The starting design is an antibody Fv directed at gacX, a Rho GTPase-activating protein from Dictyostelium discoideum.

Target sequence: STVEEVNIPLFLHNGFKYIIQHGLGIEGIFRIAGTKDKVKQLQMQLDKGENIDYDASKVDPVDLADLMKIYFRELPDCLLQSDQYDHFISLLTLDRLGQIQKLRELVSSLRPENREMLKQLIWFLGRIAVNSTTNKMSEENLGLVWGPNLLWKGGKAVSTTDMMELMAGAGKIKLIVTLLIEEQEHVF

Starting design: VH: QVQLVQSGAEVKKPGASVKVSCKASGYTFTSYYMHWVRQAPGQGLEWMGWIDPSDSYEWYNEKFKGKATMTSDTSASTAYMELSSLRSDDTAVYYCARGYDDADAWFDYWGQGTTVTVSS VL: DIVMTQSPSTLSASVGDRVTITCKADESISSELAWYQQKPGKAPKLLISDASKLQSGVPSRFSGSGSGTEFTLTISSLQPDDFATYFCQQYNSYPLTFGQGTKLEIK

The two are predicted to dock like this:
């Protein structure tokens, strides 16, 4: 593939291709839960370092979608980097053009490996959103499901105000991921 | 303190439609999915689908696509389920039931049920 | 669709008896199983989630066990309030499915 794909895990690279080939028409992909036993089996294979041949194993794209979300959720730090949480949230106070410009700056400041993974993920999510009339997964729906997998605040909620901010933050993270998908040509 | 109160019993003729309501109280309505489950007379339970009130995203058991339409009104904390083109075998008790999300889909609170009777 | 089969369909028992109801899935559902109690004219009431997790307010004489394809609900000492119909329900995969029910009657 392209130079831009070189630095992401092989299971993601091949997984994106597999879902593009087999999953773009699946209603609710990424939104509906996969079969828990099968997702757990796939996760165990990855944890053992096994390569998964998705075509040979006839993997259900819905199960693979869940596996991908689990991978991001279990990273030691979130892909958008938890120390950048407040910076991402604050961009929503700007008008649309300012949001895009600030988002470009924030994405440029990510660690190179995180930026490359984000670029490929967002490109992939854009491919799903283009087919939203069939799969019912618009940019906003994808933002909702992917938000908690890509950005969270470091540290613990220690007060009632902090808990209220965390609950309100979920809606804001949705908007940020939606913006990433919608405006990727201007952000990457 | 969580309570789900459904609309009253309905008697309908074949071909008509019915809309059942489920008013929620005692919790944050948009934090949980609302499921619908039917029980035909003397029969077991059949899951129909869910709606996420936070964004109105709905998911149906394939058996009920085209028959049931689920909606919600967050300002009224109320979920709705409409059945179209009613037939006699749609006669059942219809329950709303609260589930946490799409994956943790066990139902901790149920409405009292709405009996829909379809007879000519 | 995962078929959930309960046995027995009807069970007659006396107050004080130990009662066991079985639920079998035709595919593995890990531990993603709930049990409900339903009395005539009433909505189902959740008793157990995750195969064995007793819900708040449910008497400790109720217990659940199992994983994979076979699950049991046990009532250790039957009380008059326990005469009802019991349903299992899997939430491992869509569509969500229920067992056909087990009616527990007084002998």
């Amino acid at each position: 593939s392209t130079v831009e794909e070189v630095n992401i895990p092989l299971f993601l690279h091949n997984g994106f291709k597999y879902i593009i080939q087999h999953g773009l028409g699946i209603e609710g992909i990424f939104r509906i839960a996969g079969t828990k036993d099968k997702v757990k089996q796939l996760q165990m294979q990855l944890d053992k370092g096994e390569n998964i041949d998705y075509d040979a194993s006839k993997v259900d794209p819905v199960d693979l979608a869940d596996l991908m979300k689990i991978y991001f959720r279990e990273l030691p730090d979130c892909l958008l980097q938890s120390d950048q949480y407040d910076h991402f949230i604050s961009l929503l106070t700007l008008d649309r053009l300012g949001q895009i410009q600030k988002l470009r700056e924030l994405v440029s400041s990510l660690r190179p490996e995180n930026r490359e993974m984000l670029k490929q993920l967002i490109w992939f999510l854009g491919r799903i959103a283009v087919n939203s009339t069939t799969n019912k997964m618009s940019e906003e729906n994808l933002g909702l499901v992917w938000g908690p997998n890509l950005l969270w605040k470091g540290g613990k909620a220690v007060s009632t105000t902090d808990m209220m901010e965390l609950m309100a933050g979920a809606g804001k993270i949705k908007l940020i991921v939606t913006l990433l998908i919608e405006e990727q040509e201007h952000v990457f | 303190q969580v309570q789900l109160v459904q609309s009253g019993a309905e008697v309908k003729k074949p071909g008509a439609s019915v809309k059942v309501s489920c008013k929620a109280s005692g919790y944050t309505f948009t934090s949980y999915y609302m499921h619908w489950v039917r029980q035909a007379p003397g029969q077991g339970l059949e899951w129909m689908g869910w709606i996420d009130p936070s964004d109105s995203y709905e998911w149906y058991n394939e058996k009920f696509k085209g028959k049931a339409t689920m909606t919600s009104d967050t300002s009224a904390s109320t979920a709705y389920m409409e059945l179209s083109s009613l037939r006699s075998d749609d006669t059942a008790v219809y329950y709303c039931a609260r589930g946490y999300d799409d994956a943790d889909a066990w139902f901790d609170y149920w409405g009292q049920g709405t009996t829909v009777t379809v007879s000519s | 669709d995962i078929v959930m089969t309960q046995s027995p369909s009807t069970l007659s028992a006396s107050v004080g008896d130990r009662v066991t109801i079985t639920c079998k899935a035709d595919e593995s559902i890990s531990s993603e199983l709930a049990w409900y109690q339903q009395k005539p004219g009433k909505a189902p009431k959740l008793l157990i989630s995750d195969a064995s997790k007793l819900q708040s307010g449910v008497p400790s004489r109720f217990s659940g066990s199992g994983s994979g394809t076979e699950f049991t609900l046990t009532i250790s000492s039957l009380q008059p309030d326990d005469f009802a119909t019991y349903f299992c329900q899997q939430y491992n995969s869509y569509p969500l499915t229920f067992g056909q029910g087990t009616k527990l009657e007084i002998k």

All structures and binding outcomes here are predictions, with no experiment behind them. Binder residues are marked HC (heavy chain) or LC (light chain), unmarked residues belong to the target, and numbering runs sequentially along each chain.

In CDR-H2, HC Asp52 and HC Asp55 form salt bridges with Arg31. HC Tyr57 lies against Arg31, Lys136, Met137 and Asn141 and hydrogen-bonds to the Lys136 backbone. HC Trp59 rests on Glu27 and Ile32, and the framework residue HC Lys65 pairs with Glu27. CDR-H3 and the light chain meet the stretch from Ala33 to Asp37, where LC Glu32 forms a salt bridge with Lys36.

The first mutant, LC S30N, is classified as reducing predicted affinity. In CDR-L1, the serine only grazes Asp37 and Lys40, whereas asparagine sits against Asp37 and hydrogen-bonds to it. The heavy chain gains contacts too, so the contacts do not explain the decline. The starting design remains the baseline, the best design so far.

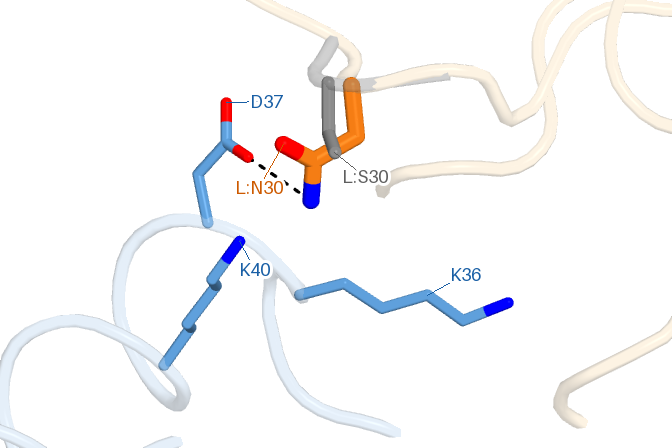
LC S30N beside Lys36, Asp37 and Lys40, with the old side chain in gray, the new one in orange and target residues in blue. In every panel, a dashed line is a polar contact in that particular model; the text goes by what most predictions agree on, which may be fewer bonds.

In silico, the HC A103H mutant's affinity declines relative to the baseline. This CDR-H3 alanine hydrogen-bonds to Lys36 through its backbone. With histidine, no reliable binding arrangement emerges, which leaves the cause unclear. Alanine stays.

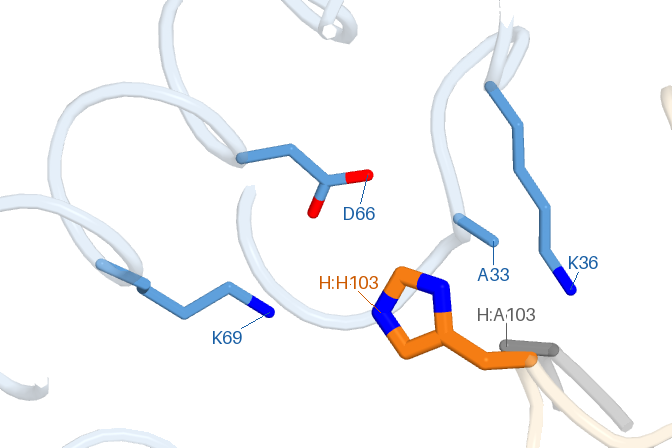
HC A103H with target residues Ala33, Lys36, Asp66 and Lys69.

With HC A103E present, the binder's hold on the target is expected to stay about the same. Glutamate keeps the backbone bond to Lys36 but brings its negative charge close to Asp66. That repulsion may offset gains elsewhere, such as HC Trp50 meeting Ile32. The substitution is not kept.

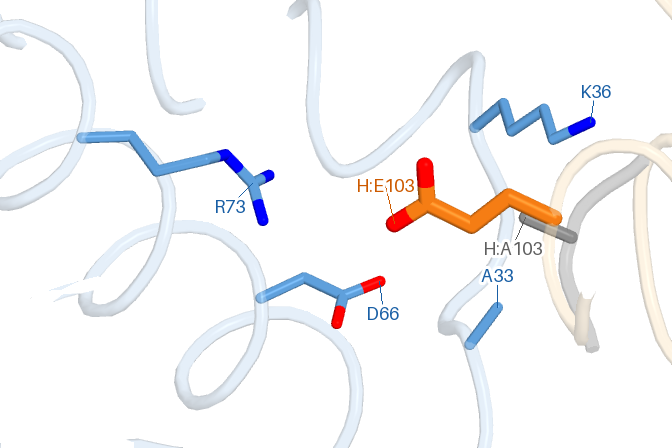
HC A103E with target residues Ala33, Lys36, Asp66 and Arg73.

HC A103Y is annotated as a probably better binder in the model. Tyrosine preserves the backbone bond and also leans against Lys36, while LC Asn92 gains a hydrogen bond to the Asp37 backbone. The uncharged ring plausibly suits the long hydrocarbon portion of the lysine without repelling Asp66. This mutant becomes the baseline.

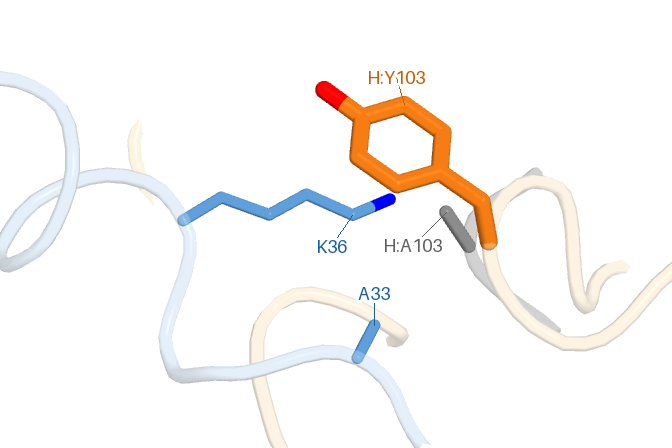
HC A103Y with target residues Ala33 and Lys36.

Upon HC Y57D, the complex is predicted to form far less readily. Tyrosine spans Arg31 and the surface around Lys136 and Met137, and the aspartate mutant cannot be placed with confidence. A short acid probably cannot cover that surface, even with positive charges nearby. Tyrosine is retained.

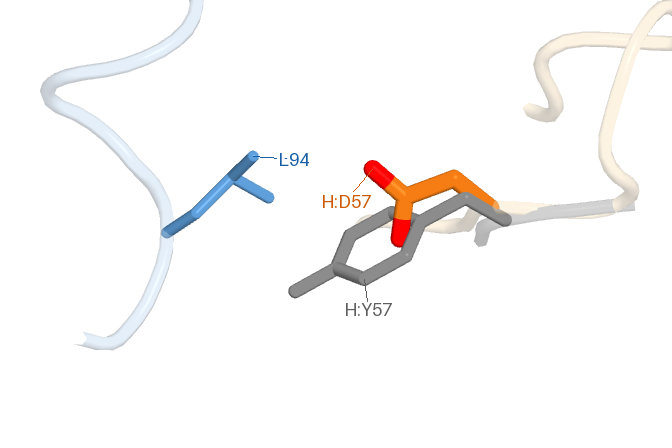
HC Y57D with target residue Leu94, the old binder superimposed on the new pose.

Set against the baseline, the LC N92H mutant shows far inferior computed binding. In CDR-L3, the asparagine makes a backbone-to-backbone hydrogen bond with Lys36 and also bonds to Asp37 and to the backbone of both residues. Histidine yields no trustworthy pose, perhaps because its ring cannot reproduce the geometry of the compact amide. The baseline stands.

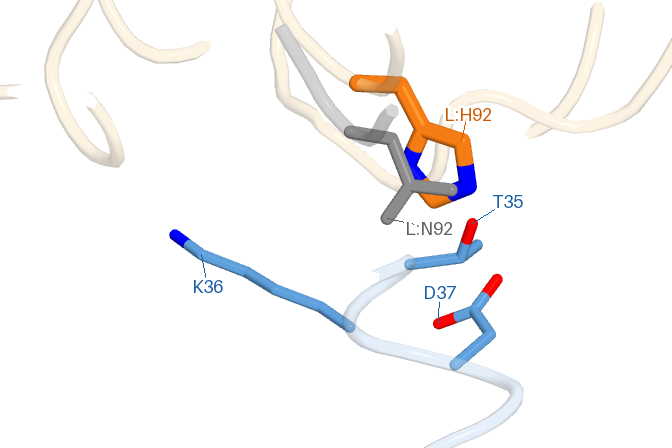
LC N92H with target residues Thr35, Lys36 and Asp37.

The mutant combining HC E58D and HC W59Y is classified as enhancing predicted affinity. Aspartate keeps the glutamate's backbone hydrogen bond to Lys136 and adds a salt bridge, suggesting that the shorter acid positions its charge better. Next door in CDR-H2, the baseline's tryptophan touches only Ile32, whereas tyrosine reaches Glu27 as well. HC Trp50 also settles against Ile32. Neither substitution is tested alone, so the gain belongs to the pair, and both carry forward.

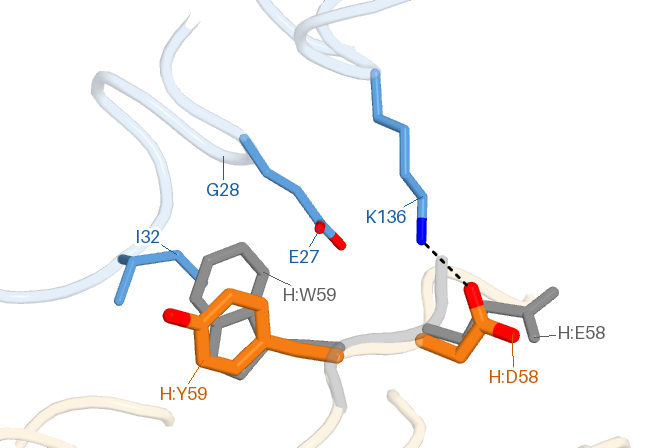
HC E58D and HC W59Y with target residues Glu27, Gly28, Ile32 and Lys136.

For HC Y57W, computed affinity falls far below the baseline. Tyrosine still bridges Arg31 and the Lys136 region, but the tryptophan mutant has no dependable pose. The larger ring may be hard to accommodate in this baseline, though there are no contacts to confirm that. It is set aside.

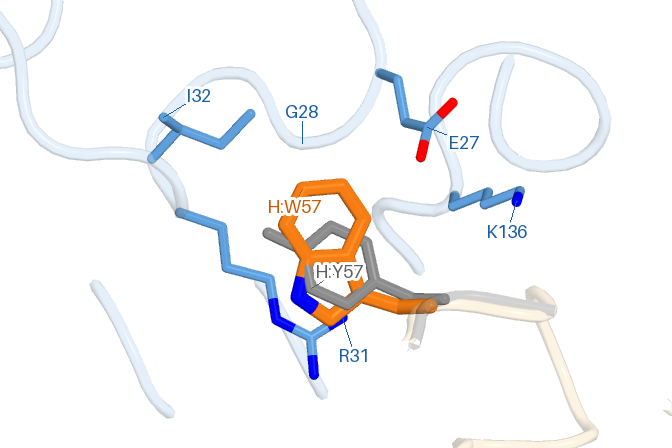
HC Y57W with target residues Glu27, Gly28, Arg31, Ile32 and Lys136, the old binder superimposed on the new pose.

Provided LC S28N is present, the binder's hold is predicted to tighten slightly. This CDR-L1 serine makes only marginal contact with Asp37 in the baseline, and asparagine rests against it more fully. The extra reach probably accounts for the small gain, and the substitution joins the baseline.

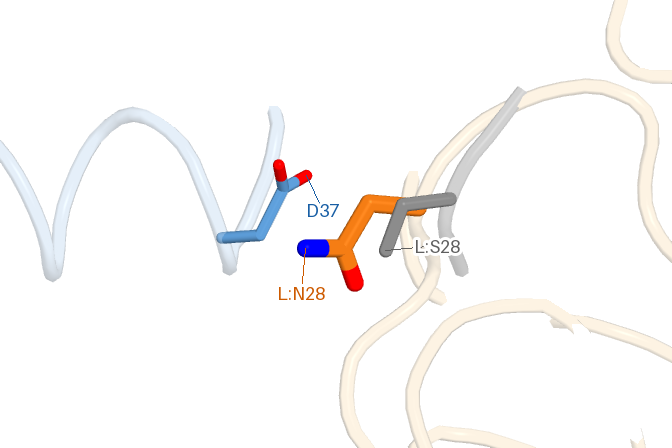
LC S28N with target residue Asp37.

LC S30Y is marked as probably a far worse binder in the model. Where serine just brushes Asp37, tyrosine presses against Asp37 and Lys38. Although some heavy-chain contacts appear, HC Asp102 loses its hydrogen bond to the Ala33 backbone, HC Tyr103 loses its backbone bond to Lys36, and HC Trp50 leaves Ile32. The bulky ring seems to shift the binder at the expense of CDR-H3. It is not adopted.

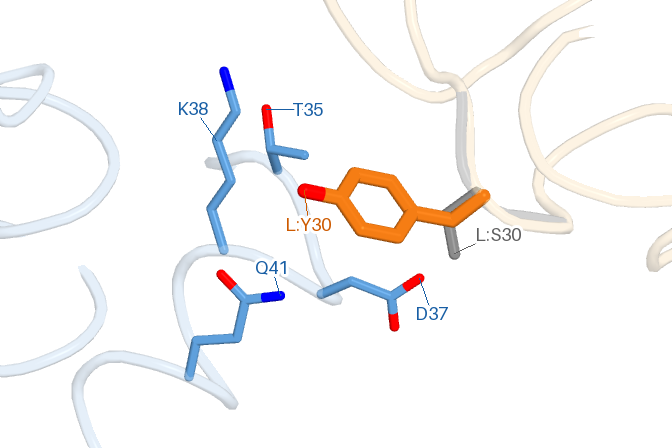
LC S30Y with target residues Thr35, Asp37, Lys38 and Gln41, the old binder superimposed on the new pose.

Upon LC S30D, the modelled complex forms more readily. Aspartate lies against Asp37 and makes a salt bridge with Lys40, which serine cannot do. LC Asn28 gains a hydrogen bond to Asp37, and LC Ser93 gains one to Thr35. Since the similarly sized asparagine fared worse, pairing with Lys40 is the likely benefit, apparently outweighing the nearby like charge of Asp37. This mutant is the new baseline.

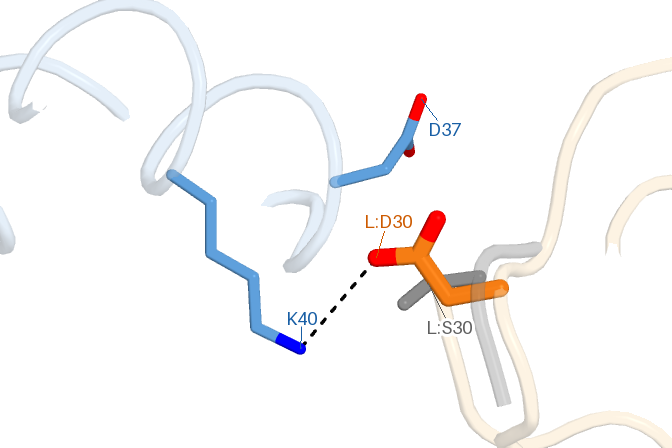
LC S30D with target residues Asp37 and Lys40.

When LC L96W is compared with the baseline, its predicted binding is slightly superior. The CDR-L3 leucine has no consistent target contact, and tryptophan only skims Lys36, so the effect may be indirect. HC Asp102 now nestles against Ile32 and Ala33 and bonds through its backbone to Lys36. In exchange, LC Glu32 loses its salt bridge with Lys36 and HC Trp50 its contact with Ile32. The substitution is kept.

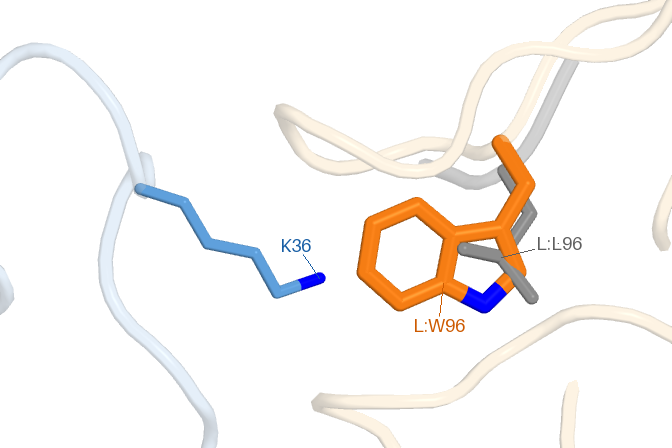
LC L96W with target residue Lys36.

The LC N92L mutant is classified as greatly reducing predicted affinity. Leucine touches Thr35 but gives up the asparagine's hydrogen bonds to Lys36 and Asp37. Despite new heavy-chain contacts with Arg31 and Leu144, the bonds from HC Asp102 to Lys36 and from LC Asn28 to Asp37 also disappear. Together with the histidine result, this suggests that the amide holds the surrounding interface in register. Asparagine stays.

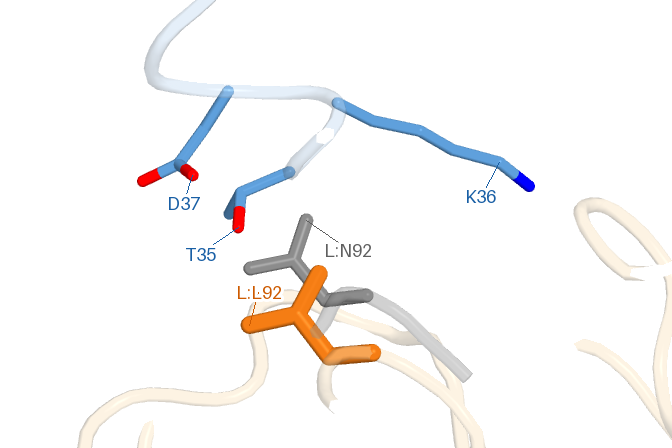
LC N92L with target residues Thr35, Lys36 and Asp37.

In silico, the affinity of HC Y103D is on par with the baseline. By now the tyrosine contacts Ala33, Lys36 and Asp66 and hydrogen-bonds to Asp66. Aspartate trades these for a salt bridge with Lys36 while keeping the backbone bond, and HC Asp58 loses its bonds to Lys136. Gains and losses appear to cancel, so tyrosine remains.

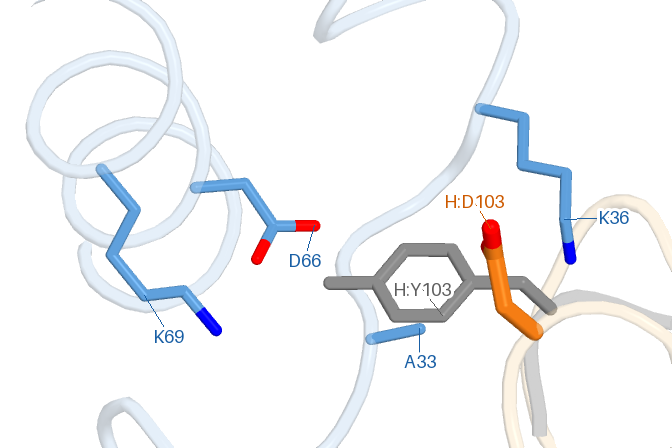
HC Y103D with target residues Ala33, Lys36, Asp66 and Lys69.

With HC Y57W placed in the current baseline, the binder's hold is expected to be about unchanged. Tryptophan preserves the tyrosine's contacts with Arg31, Lys136 and Met137, including the bond to the Lys136 backbone. It also reaches Gly28 and Ile32 and hydrogen-bonds to Asn141, without net benefit. Only light-chain substitutions separate this mutant from the earlier, far worse one, so tolerance may depend on context, but the contacts do not show why. Tyrosine is kept.

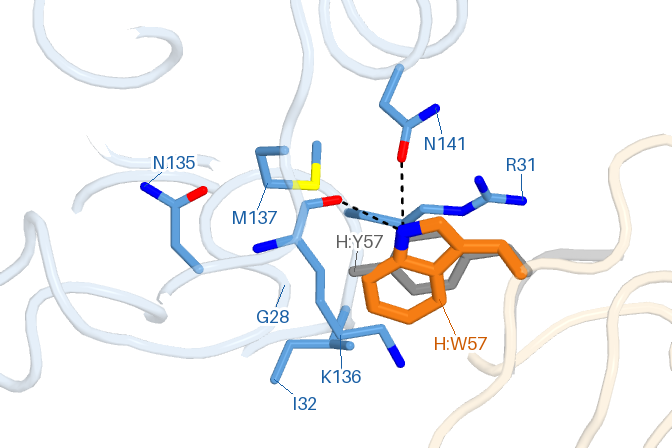
HC Y57W with target residues Gly28, Arg31, Ile32, Asn135, Lys136, Met137 and Asn141.

The best design overall carries HC E58D, W59Y and A103Y with LC S28N, S30D and L96W. Its predicted binding is far better than that of the start, and its interface is modelled with confidence.

Final design: VH: QVQLVQSGAEVKKPGASVKVSCKASGYTFTSYYMHWVRQAPGQGLEWMGWIDPSDSYDYYNEKFKGKATMTSDTSASTAYMELSSLRSDDTAVYYCARGYDDYDAWFDYWGQGTTVTVSS VL: DIVMTQSPSTLSASVGDRVTITCKADENIDSELAWYQQKPGKAPKLLISDASKLQSGVPSRFSGSGSGTEFTLTISSLQPDDFATYFCQQYNSYPWTFGQGTKLEIK

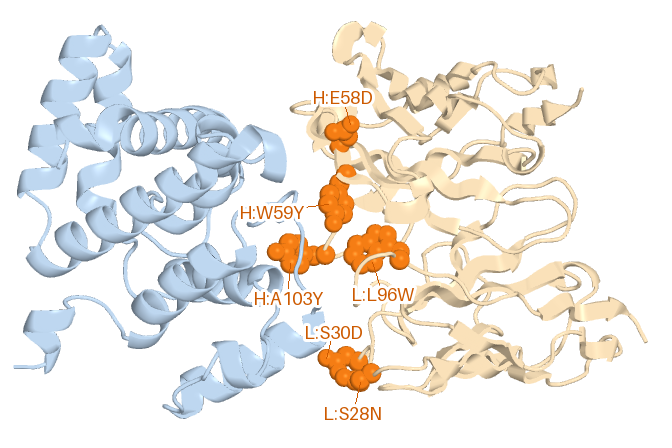
The whole final complex, with the target in pale blue, the binder in pale orange and side chains that differ from the start as orange spheres.

Against gacX, the predictions favor acids facing the target's basic residues: HC Asp52 and HC Asp55 at Arg31 (neither was varied), HC Asp58 at Lys136 and LC Asp30 at Lys40. They favor an aromatic ring at HC 57, where tyrosine is more dependable than tryptophan, and HC Tyr59 over Glu27 and Ile32 in combination with HC Asp58. HC 103 suits a side chain that engages Lys36, whether by tyrosine packing or an aspartate salt bridge. Around Lys36 and Asp37, they favor small hydrogen-bonding amides, above all LC Asn92, with slight help from LC Asn28; tryptophan at LC 96 adds a little more. They disfavor aspartate at HC 57, histidine at HC 103, histidine or leucine at LC 92, and asparagine or especially tyrosine at LC 30, even though both add local contact.